# Shaping a minibinder against an Actinopolyspora SseB domain protein

A methionine on one of the target's strands was the landmark of this site, a flexible, greasy side chain next to backbone that was available for strand pairing. The target was an SseB protein N-terminal domain-containing protein from Actinopolyspora, and the sequence may cover just one domain of it. The binder was a 73-residue minibinder. All structures and binding effects here are a prediction model's presumably reasonable guesses, and none was measured.

Target sequence: MRRITGRGETSAPSEKGKHRKIPIMRGAGWSGTLPLPERTSPTQAEELARAALQLRQGRGDQRLVEVLRGSEVFVETERDEHGRPTVSTMADSPDGVRCLPVFSSHQQLAEYAVLGQRGEDTLSYGALSGAELLDEVLPQLPTGTCVLLDPAAEHTVVLPPLPGVVPAEIAVRLEDSREGNDG

Starting binder: MSFSDLTREEAYDLWRRALDDGGGAPFQELLNRYADAVKRHLKDFPWDRFPLSSGARNLSRREVTVTDVFRAA

The two are predicted to dock like this:
Amino acid sequence: MRRITGRGETSAPSEKGKHRKIPIMRGAGWSGTLPLPERTSPTQAEELARAALQLRQGRGDQRLVEVLRGSEVFVETERDEHGRPTVSTMADSPDGVRCLPVFSSHQQLAEYAVLGQRGEDTLSYGALSGAELLDEVLPQLPTGTCVLLDPAAEHTVVLPPLPGVVPAEIAVRLEDSREGNDG
Amino acid sequence: MSFSDLTREEAYDLWRRALDDGGGAPFQELLNRYADAVKRHLKDFPWDRFPLSSGARNLSRREVTVTDVFRAA
């Protein structure tokens, strides 16, 4: 049993020819499937990069989050000693920003690996929708973990777990961080 | 401004303002510091690993070599 493989019971990339079990359009973004003609419409990765660039340029809004939730994204994973998938986050201080690297494409994952001097490596990763990332993965990570989208790209952005981005149960509210100011 | 120069609260405030105002210099500064920190320190950057519960079974297990990704591009 491989601890860091990207396969197994994950026929999940599989499930799905556009099937939906929930009203949320999760399936619309998964499996950037073979049927989509690449040259007639932007890929999900291109749409995500464009939305991220617009935000960086002061023309963004909630669209980045909407596009992300409908997109297939990748996260590096390994298996722990019990066979559970693990993800890695980065933070350089207890009070600093903690980020989970998230990738819009295999290209972005590989570019990130090159920055880490892992250009000869086999990369182990999982594929999921942005909705699953925000609704199912982030709740399992330390409170306040942000998404760091495409860290090697010019369009890289940080998405904090704010109300309207993540489930309310894990959302960080700025009022909480300012509670002691004038109270 | 570096990755470690921002508190979590400061970064969230910058991000919230970017959402409300459609971006600006403080947001660009945050992103540039992240990009610089990632690029400058990636191999030595502090990492914490977190196991995901069985409820995260939607994560596929896949592998790819870096070389193969670039060869296909």

Each step made one or more swaps in the binder and was compared with the best design so far.

## 1. Leucine 6 to valine and aspartate 48 to glutamate

With leucine 6 to valine and aspartate 48 to glutamate, predicted binding came out far weaker than for the starting design, which stayed the best design so far.

The binder's Leu6, in a loop, had only grazed the target's Gly96 and Val97. Asp48, in the binder's first strand, had paired its backbone with the target's Thr89 and formed a salt bridge with Arg98. Glutamate keeps that charge but carries it farther out, which may have spoiled the geometry. However, the model could not place the variant reliably, and neither swap could be blamed alone.

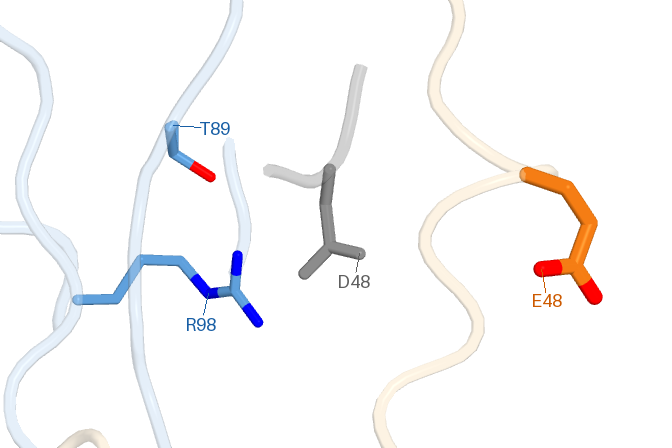
Aspartate 48 to glutamate, laid onto the earlier pose near the target's Thr89 and Arg98, with the old side chain gray, the new one orange and target residues blue. Only one of the repeated predictions is pictured each time, with dashes for its possible hydrogen bonds; only those that persist from model to model count as bonds in the text.

## 2. Phenylalanine 50 to histidine and leucine 59 to tyrosine

For phenylalanine 50 to histidine with leucine 59 to tyrosine, the model expected binding to hold, so the starting design was kept.

In the binder's first strand, Phe50 had rested against the target's Thr89, Arg98, Leu141 and Pro142. Histidine preserved the backbone pairing with Val87 and much of the packing, losing Arg98 but hydrogen bonding to Thr89. In the following loop, Leu59 had touched the target's Gly126 and Leu128, whereas tyrosine lay against Leu128 and Val137 and hydrogen bonded to Glu136. The binder's Asn32 also lost its hydrogen bond to the target's Arg56. Gains and losses may have canceled.

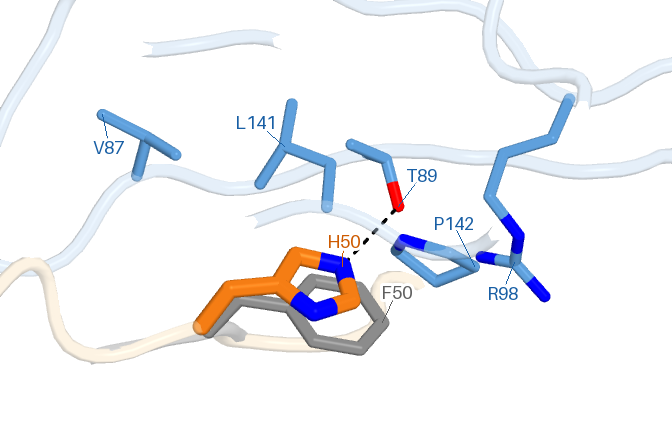
Phenylalanine 50 to histidine, with the target's Val87, Thr89, Arg98, Leu141 and Pro142.

## 3. Leucine 52 to isoleucine

The predicted effect of leucine 52 to isoleucine on binding was strongly unfavorable, and the swap was dropped.

Just past the binder's first strand, Leu52 had bonded backbone to backbone with the target's Pro85 and nestled against Val87, Val137 and Gln140. Isoleucine is similarly hydrophobic but branches closer to the backbone. The variant had no dependable docking arrangement, so there were no new contacts to explain such a large drop.

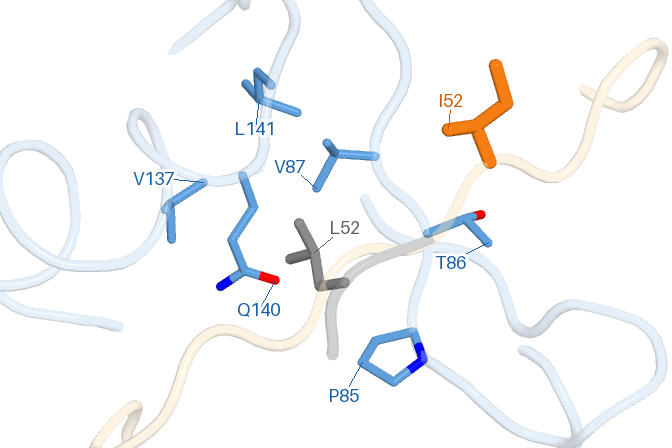
Leucine 52 to isoleucine, laid onto the earlier pose near the target's Pro85, Val87, Val137 and Gln140.

## 4. Phenylalanine 50 and phenylalanine 70 to tryptophan

Changing both phenylalanine 50 and phenylalanine 70 to tryptophan was flagged as a possible affinity loss in the prediction, and the starting design stayed.

The binder's Phe70, in its last helix, had lain along a target helix at Gln107, Ala110, Glu111 and Val114, while Phe50 occupied the patch by the target's Leu141 and Pro142. Tryptophan's double ring could have been too bulky at either spot, but the model settled on no trustworthy pose to check this against.

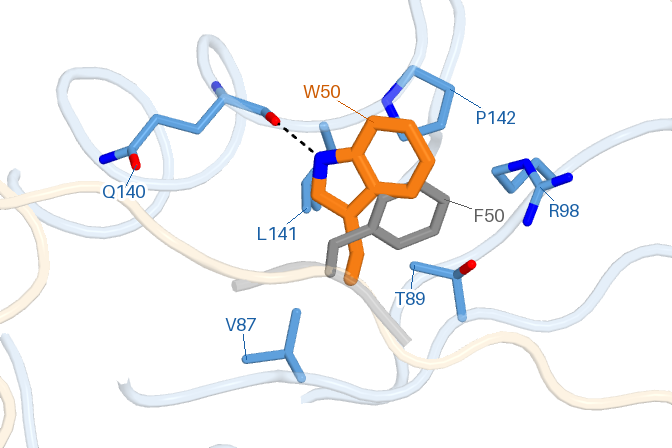
Phenylalanine 50 to tryptophan, with the target's Val87, Thr89, Arg98, Leu141 and Pro142.

## 5. Tryptophan 47 to histidine

With tryptophan 47 to histidine, computed binding came out stronger, making this the best design so far.

Trp47, in the binder's first strand, had spread across the target's Ser88, Thr89, Met90, Pro101 and Tyr112. Histidine still touched Met90 and made a hydrogen bond to Ser88. The binder also shifted: its Thr7 reached the target's Asp95, its Tyr12 bonded to the backbone of Thr143, and its Trp15 moved from Val158 and Leu159 toward Cys146. A smaller, more polar ring perhaps suited this partly polar spot and let the binder seat better.

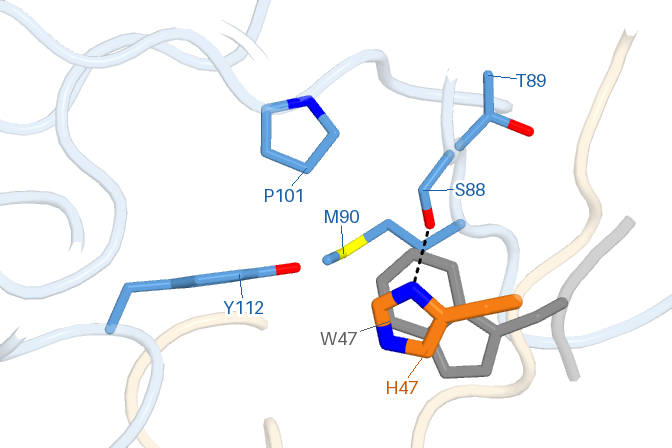
Tryptophan 47 to histidine, with the target's Ser88, Thr89, Met90, Pro101 and Tyr112.

## 6. Leucine 52 to isoleucine, with His47 present

For leucine 52 to isoleucine in the His47 design, the model expected binding to hold, and leucine was retained.

Like leucine, the binder's Ile52 bonded to the backbone of the target's Pro85 and leaned on Val87 and Gln140. Elsewhere, the binder's Thr7 and Pro51 lost touch with the target's Asp95 and Arg84, respectively. The same swap had been very costly in step 3, so its effect seemed to depend on the background. Possibly the His47 design had a more forgiving pose.

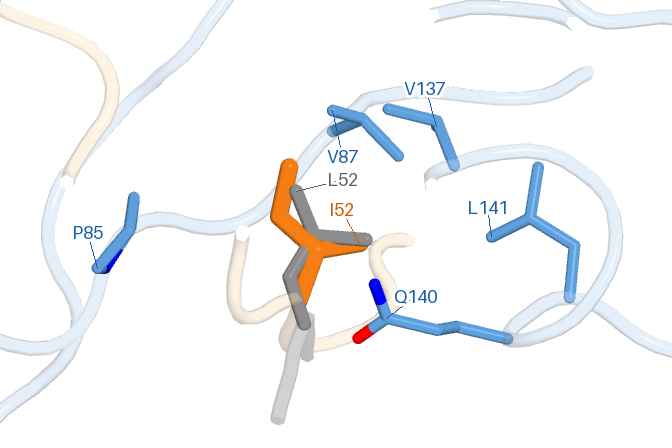
Leucine 52 to isoleucine, with the target's Pro85, Val87, Val137, Gln140 and Leu141.

## 7. Serine 4 to phenylalanine and arginine 57 to valine

The predicted effect of serine 4 to phenylalanine with arginine 57 to valine was favorable, and both joined His47 in the best design so far.

Both sat in binder loops. Ser4 had scarcely reached the target's Asp92, and Arg57 had no consistent partner. Now Phe4 rested on Asp92 and Val57 on the target's hydrophobic Val137. The added packing plausibly outweighed the hydrogen bonds that the binder's Tyr12 and Tyr34 lost to the target backbone at Thr143 and Val97. The credit could not be divided between the swaps.

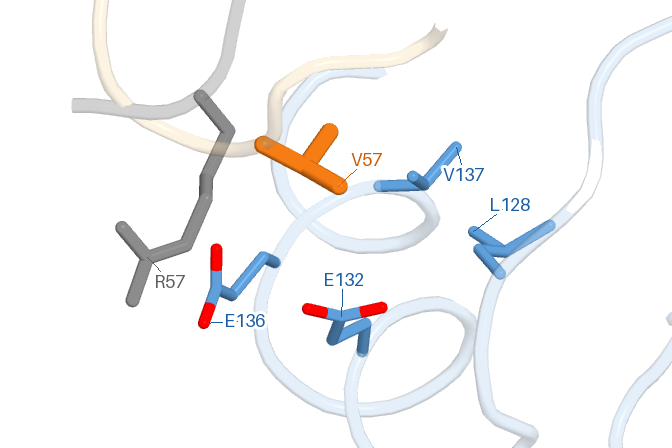
Arginine 57 to valine, with the target's Leu128, Glu132, Glu136 and Val137.

## 8. Phenylalanine 45 to tyrosine and aspartate 48 to glycine

The model flagged phenylalanine 45 to tyrosine with aspartate 48 to glycine as a possible affinity loss, and neither was kept.

In the loop before the binder's first strand, Phe45 had covered the target's Met90, Ala91 and Asp92, and tyrosine let go of Ala91. Gly48 still paired with the backbone of the target's Thr89 but lost another hydrogen bond there and the salt bridge to Arg98. Glycine also tends to destabilize strands, so position 48 was a reasonable suspect, though an unproven one.

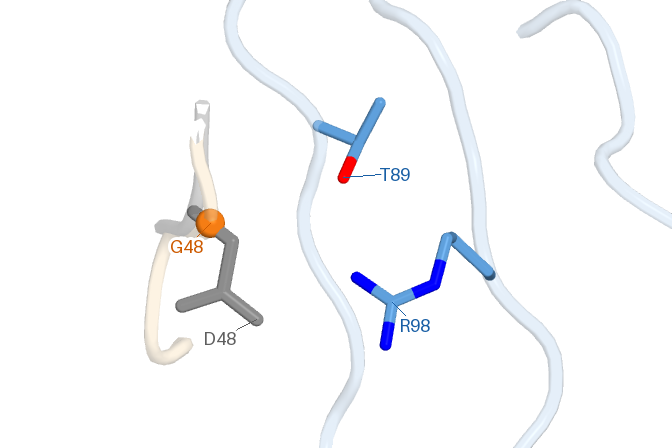
Aspartate 48 to glycine, with the target's Thr89 and Arg98.

## 9. Asparagine 32 to glycine and leucine 59 to phenylalanine

With asparagine 32 to glycine and leucine 59 to phenylalanine, modelled binding came out far weaker than for the best design so far, which stood.

Asn32, in the binder's second helix, had packed against the target's Arg56 and hydrogen bonded to its backbone. Glycine hardly reached it and may also have loosened the helix. Phe59 kept leucine's contacts with the target's Thr77, Gly126 and Leu128 but lost Val75. A ring at binder position 59 had been tolerated in the step 2 pair, which tentatively pointed toward the glycine.

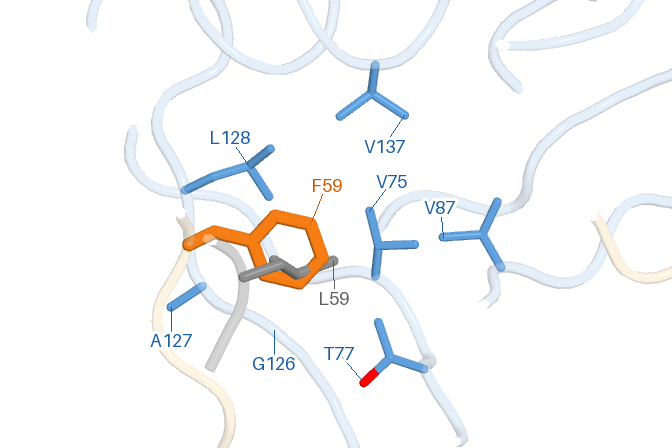
Leucine 59 to phenylalanine, with the target's Val75, Thr77, Gly126 and Leu128.

## 10. Glutamine 28 to arginine

For glutamine 28 to arginine, the model expected binding to fall, so glutamine stayed.

From the binder's second helix, both side chains lay against the target's Leu55 and Arg56, so the contacts did not explain the drop. One guess is that a positive charge was unwelcome beside the target's own arginine.

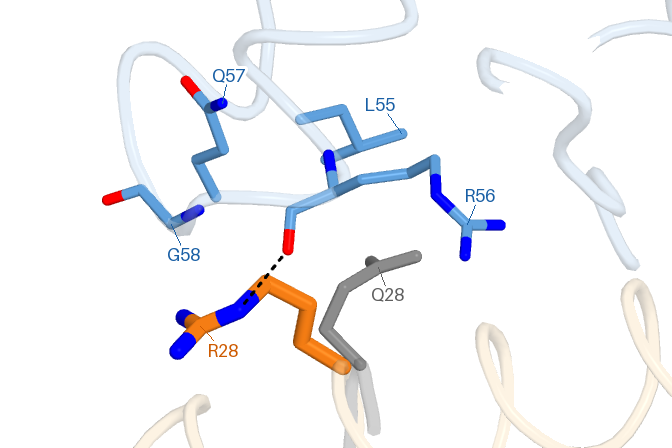
Glutamine 28 to arginine, with the target's Leu55, Arg56, Gln57 and Gly58.

## 11. Leucine 42 to phenylalanine and valine 69 to glutamate

The computed effect of leucine 42 to phenylalanine with valine 69 to glutamate was unfavorable, and the pair was discarded.

Late in the binder's second helix, Phe42 kept leucine's contacts with the target's Met90, Tyr112 and Leu115 and added Gly116. In the last helix, Val69 had sat against the target's His106 and Ala110, but glutamate found no lasting partner, and the neighboring Phe70 lost the target's Glu111. A charged side chain probably suited that small packing site poorly, although crowding by Phe42 could not be excluded.

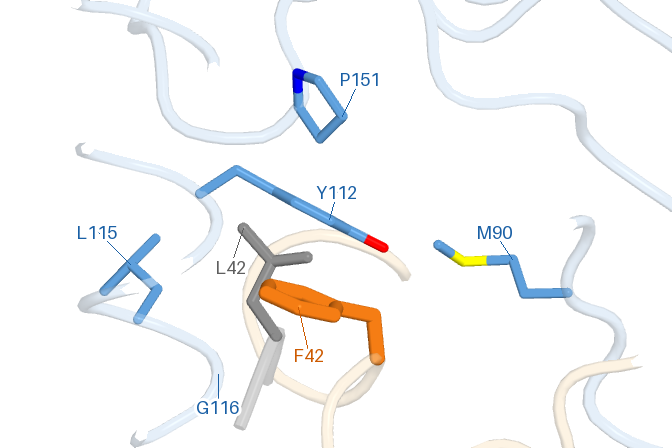
Leucine 42 to phenylalanine, with the target's Met90, Tyr112, Leu115 and Gly116.

## 12. Tyrosine 34 to leucine and valine 57 to alanine

Tyrosine 34 to leucine with valine 57 to alanine was flagged as a possible large loss of predicted affinity, and the best design so far was unchanged.

Tyr34, in the binder's second helix, had spanned the target's Val97, Cys99 and Val158, whereas leucine reached only Val158. Ala57 left the target's Val137 and merely brushed Pro85. Both swaps shrank a side chain over hydrophobic surface, so lost packing at either or both was the likely cause.

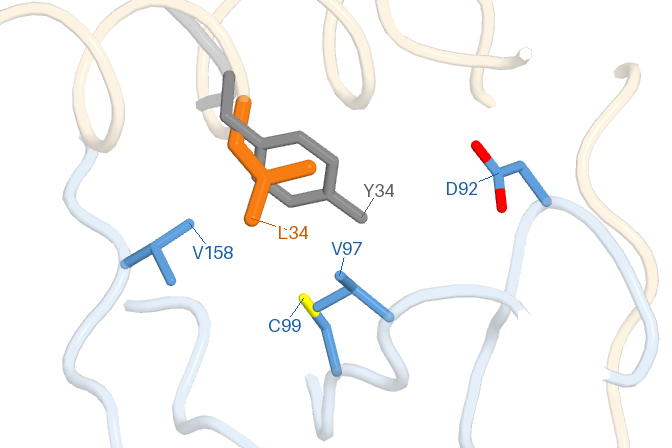
Tyrosine 34 to leucine, with the target's Asp92, Val97, Cys99 and Val158.

## 13. Threonine 7 and phenylalanine 45 to tyrosine

With threonine 7 and phenylalanine 45 both changed to tyrosine, predicted binding came out far weaker, and neither swap was carried forward.

The binder moved on the target. Its loop residue 7 traded the target's Asp95 for Val97, its Arg8 lost the backbone bond to Asp95, and Tyr45 came away from Met90, Ala91 and Asp92 altogether. The binder's Arg49 also ended up near the target's like-charged Arg118. Tyr45 had stayed on Met90 in step 8, so its hydroxyl alone seemed insufficient to explain the shift.

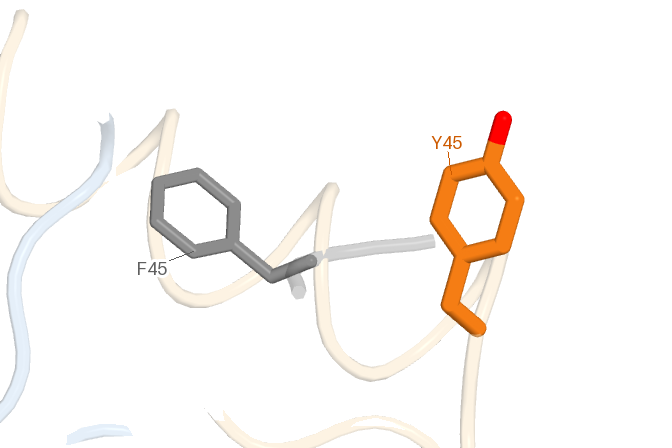
Phenylalanine 45 to tyrosine, with the old binder laid onto the new pose and no target residue near enough to draw.

## 14. Asparagine 32 to isoleucine

For asparagine 32 to isoleucine, the model expected binding to fall, and asparagine was retained.

The binder's Ile32 still touched the target's Arg56, but its hydrocarbon side chain could not hydrogen bond to that backbone. Contacts also shuffled near the binder's N-terminus, where Phe3 replaced Phe4 against the target's Asp92. Together with step 9, this suggested that the amide helped in this pose, although the step 2 variant had lost a hydrogen bond here without a net cost.

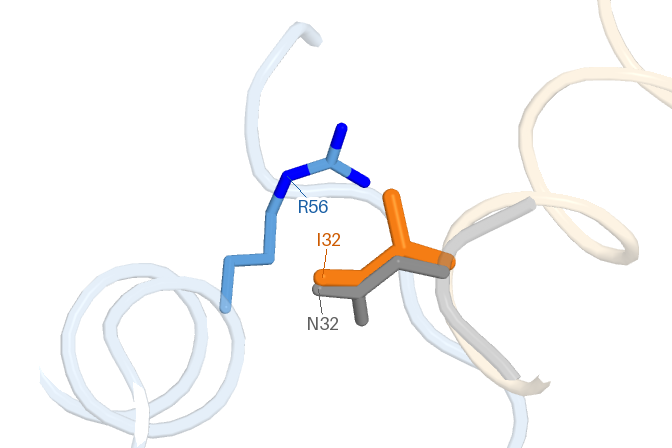
Asparagine 32 to isoleucine, with the target's Arg56.

## 15. Leucine 6 to lysine and lysine 39 to proline

The predicted effect of leucine 6 to lysine with lysine 39 to proline was unfavorable, and neither was adopted.

The binder's Lys6 gave up leucine's faint touch on the target's Gly96. Pro39 kept lysine's contact with the target's Leu115 but lost Ala152, and the binder's Tyr34 came off the target's Val158. Proline lacks the backbone NH that a helix relies on, so it may have distorted the second helix, though it was not tested alone.

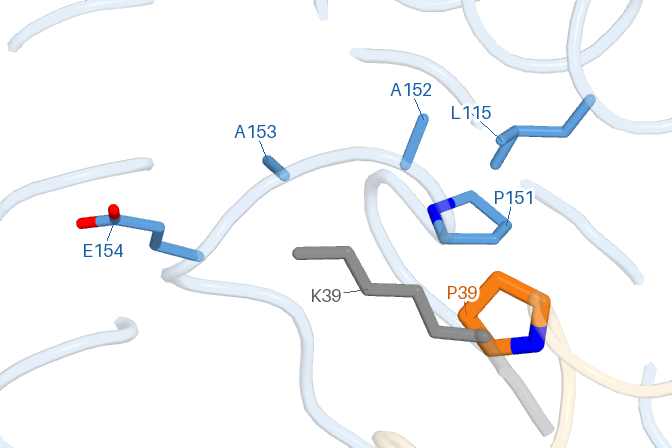
Lysine 39 to proline, with the target's Leu115, Pro151, Ala152, Ala153 and Glu154.

## The best design and what the target wants

The best design overall came from step 7 and carried serine 4 to phenylalanine, tryptophan 47 to histidine and arginine 57 to valine. Its predicted binding was far better than that of the start, and the model was confident about the interface.

Final binder: MSFFDLTREEAYDLWRRALDDGGGAPFQELLNRYADAVKRHLKDFPHDRFPLSSGAVNLSRREVTVTDVFRAA

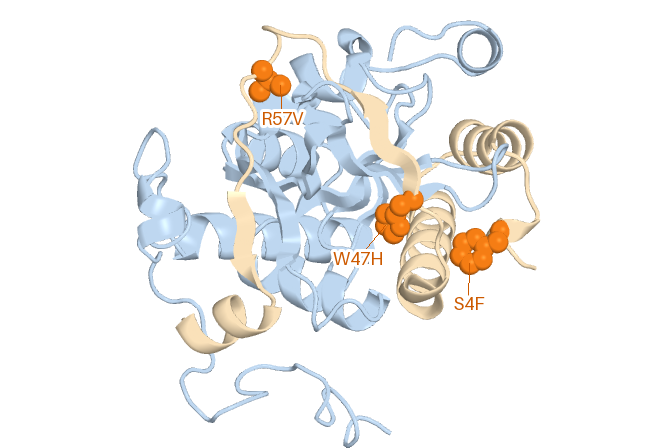
The final complex, with the target pale blue, the binder pale orange and the side chains that differ from the start shown as orange spheres.

The predictions favored an extended interface, with binder residues 46 to 52 pairing along the target backbone from Ala91 to Pro85, and binder Arg62 and Val64 pairing with the target's Tyr125 and Leu123. The clearest preference was histidine over tryptophan at binder position 47, which in the final model hydrogen bonded to the target's Tyr112. The best design also kept Asp48 against the target's Arg98, and neutral amides at binder positions 28 and 32 beside the target's Arg56.

The modelled packing relied on hydrophobic and aromatic side chains. The binder's Val38, Leu42 and Phe45 gathered around the target's Met90, Tyr34 covered Val97, Cys99 and Val158, and Phe50 met Leu141 and Pro142. The binder's Phe4 rested on the target's Asp92, Val57 on Val137, and Val69 and Phe70 on the helix around Ala110.

The predictions argued against arginine at binder position 28 and isoleucine at 32, while isoleucine at 52 depended on the background and never helped. More tentatively, since these came in pairs, they disfavored glycine or proline in the second helix, replacing Asp48, smaller side chains at 34 and 57, tyrosine at 45, glutamate at 69, and tryptophan at 50 and 70.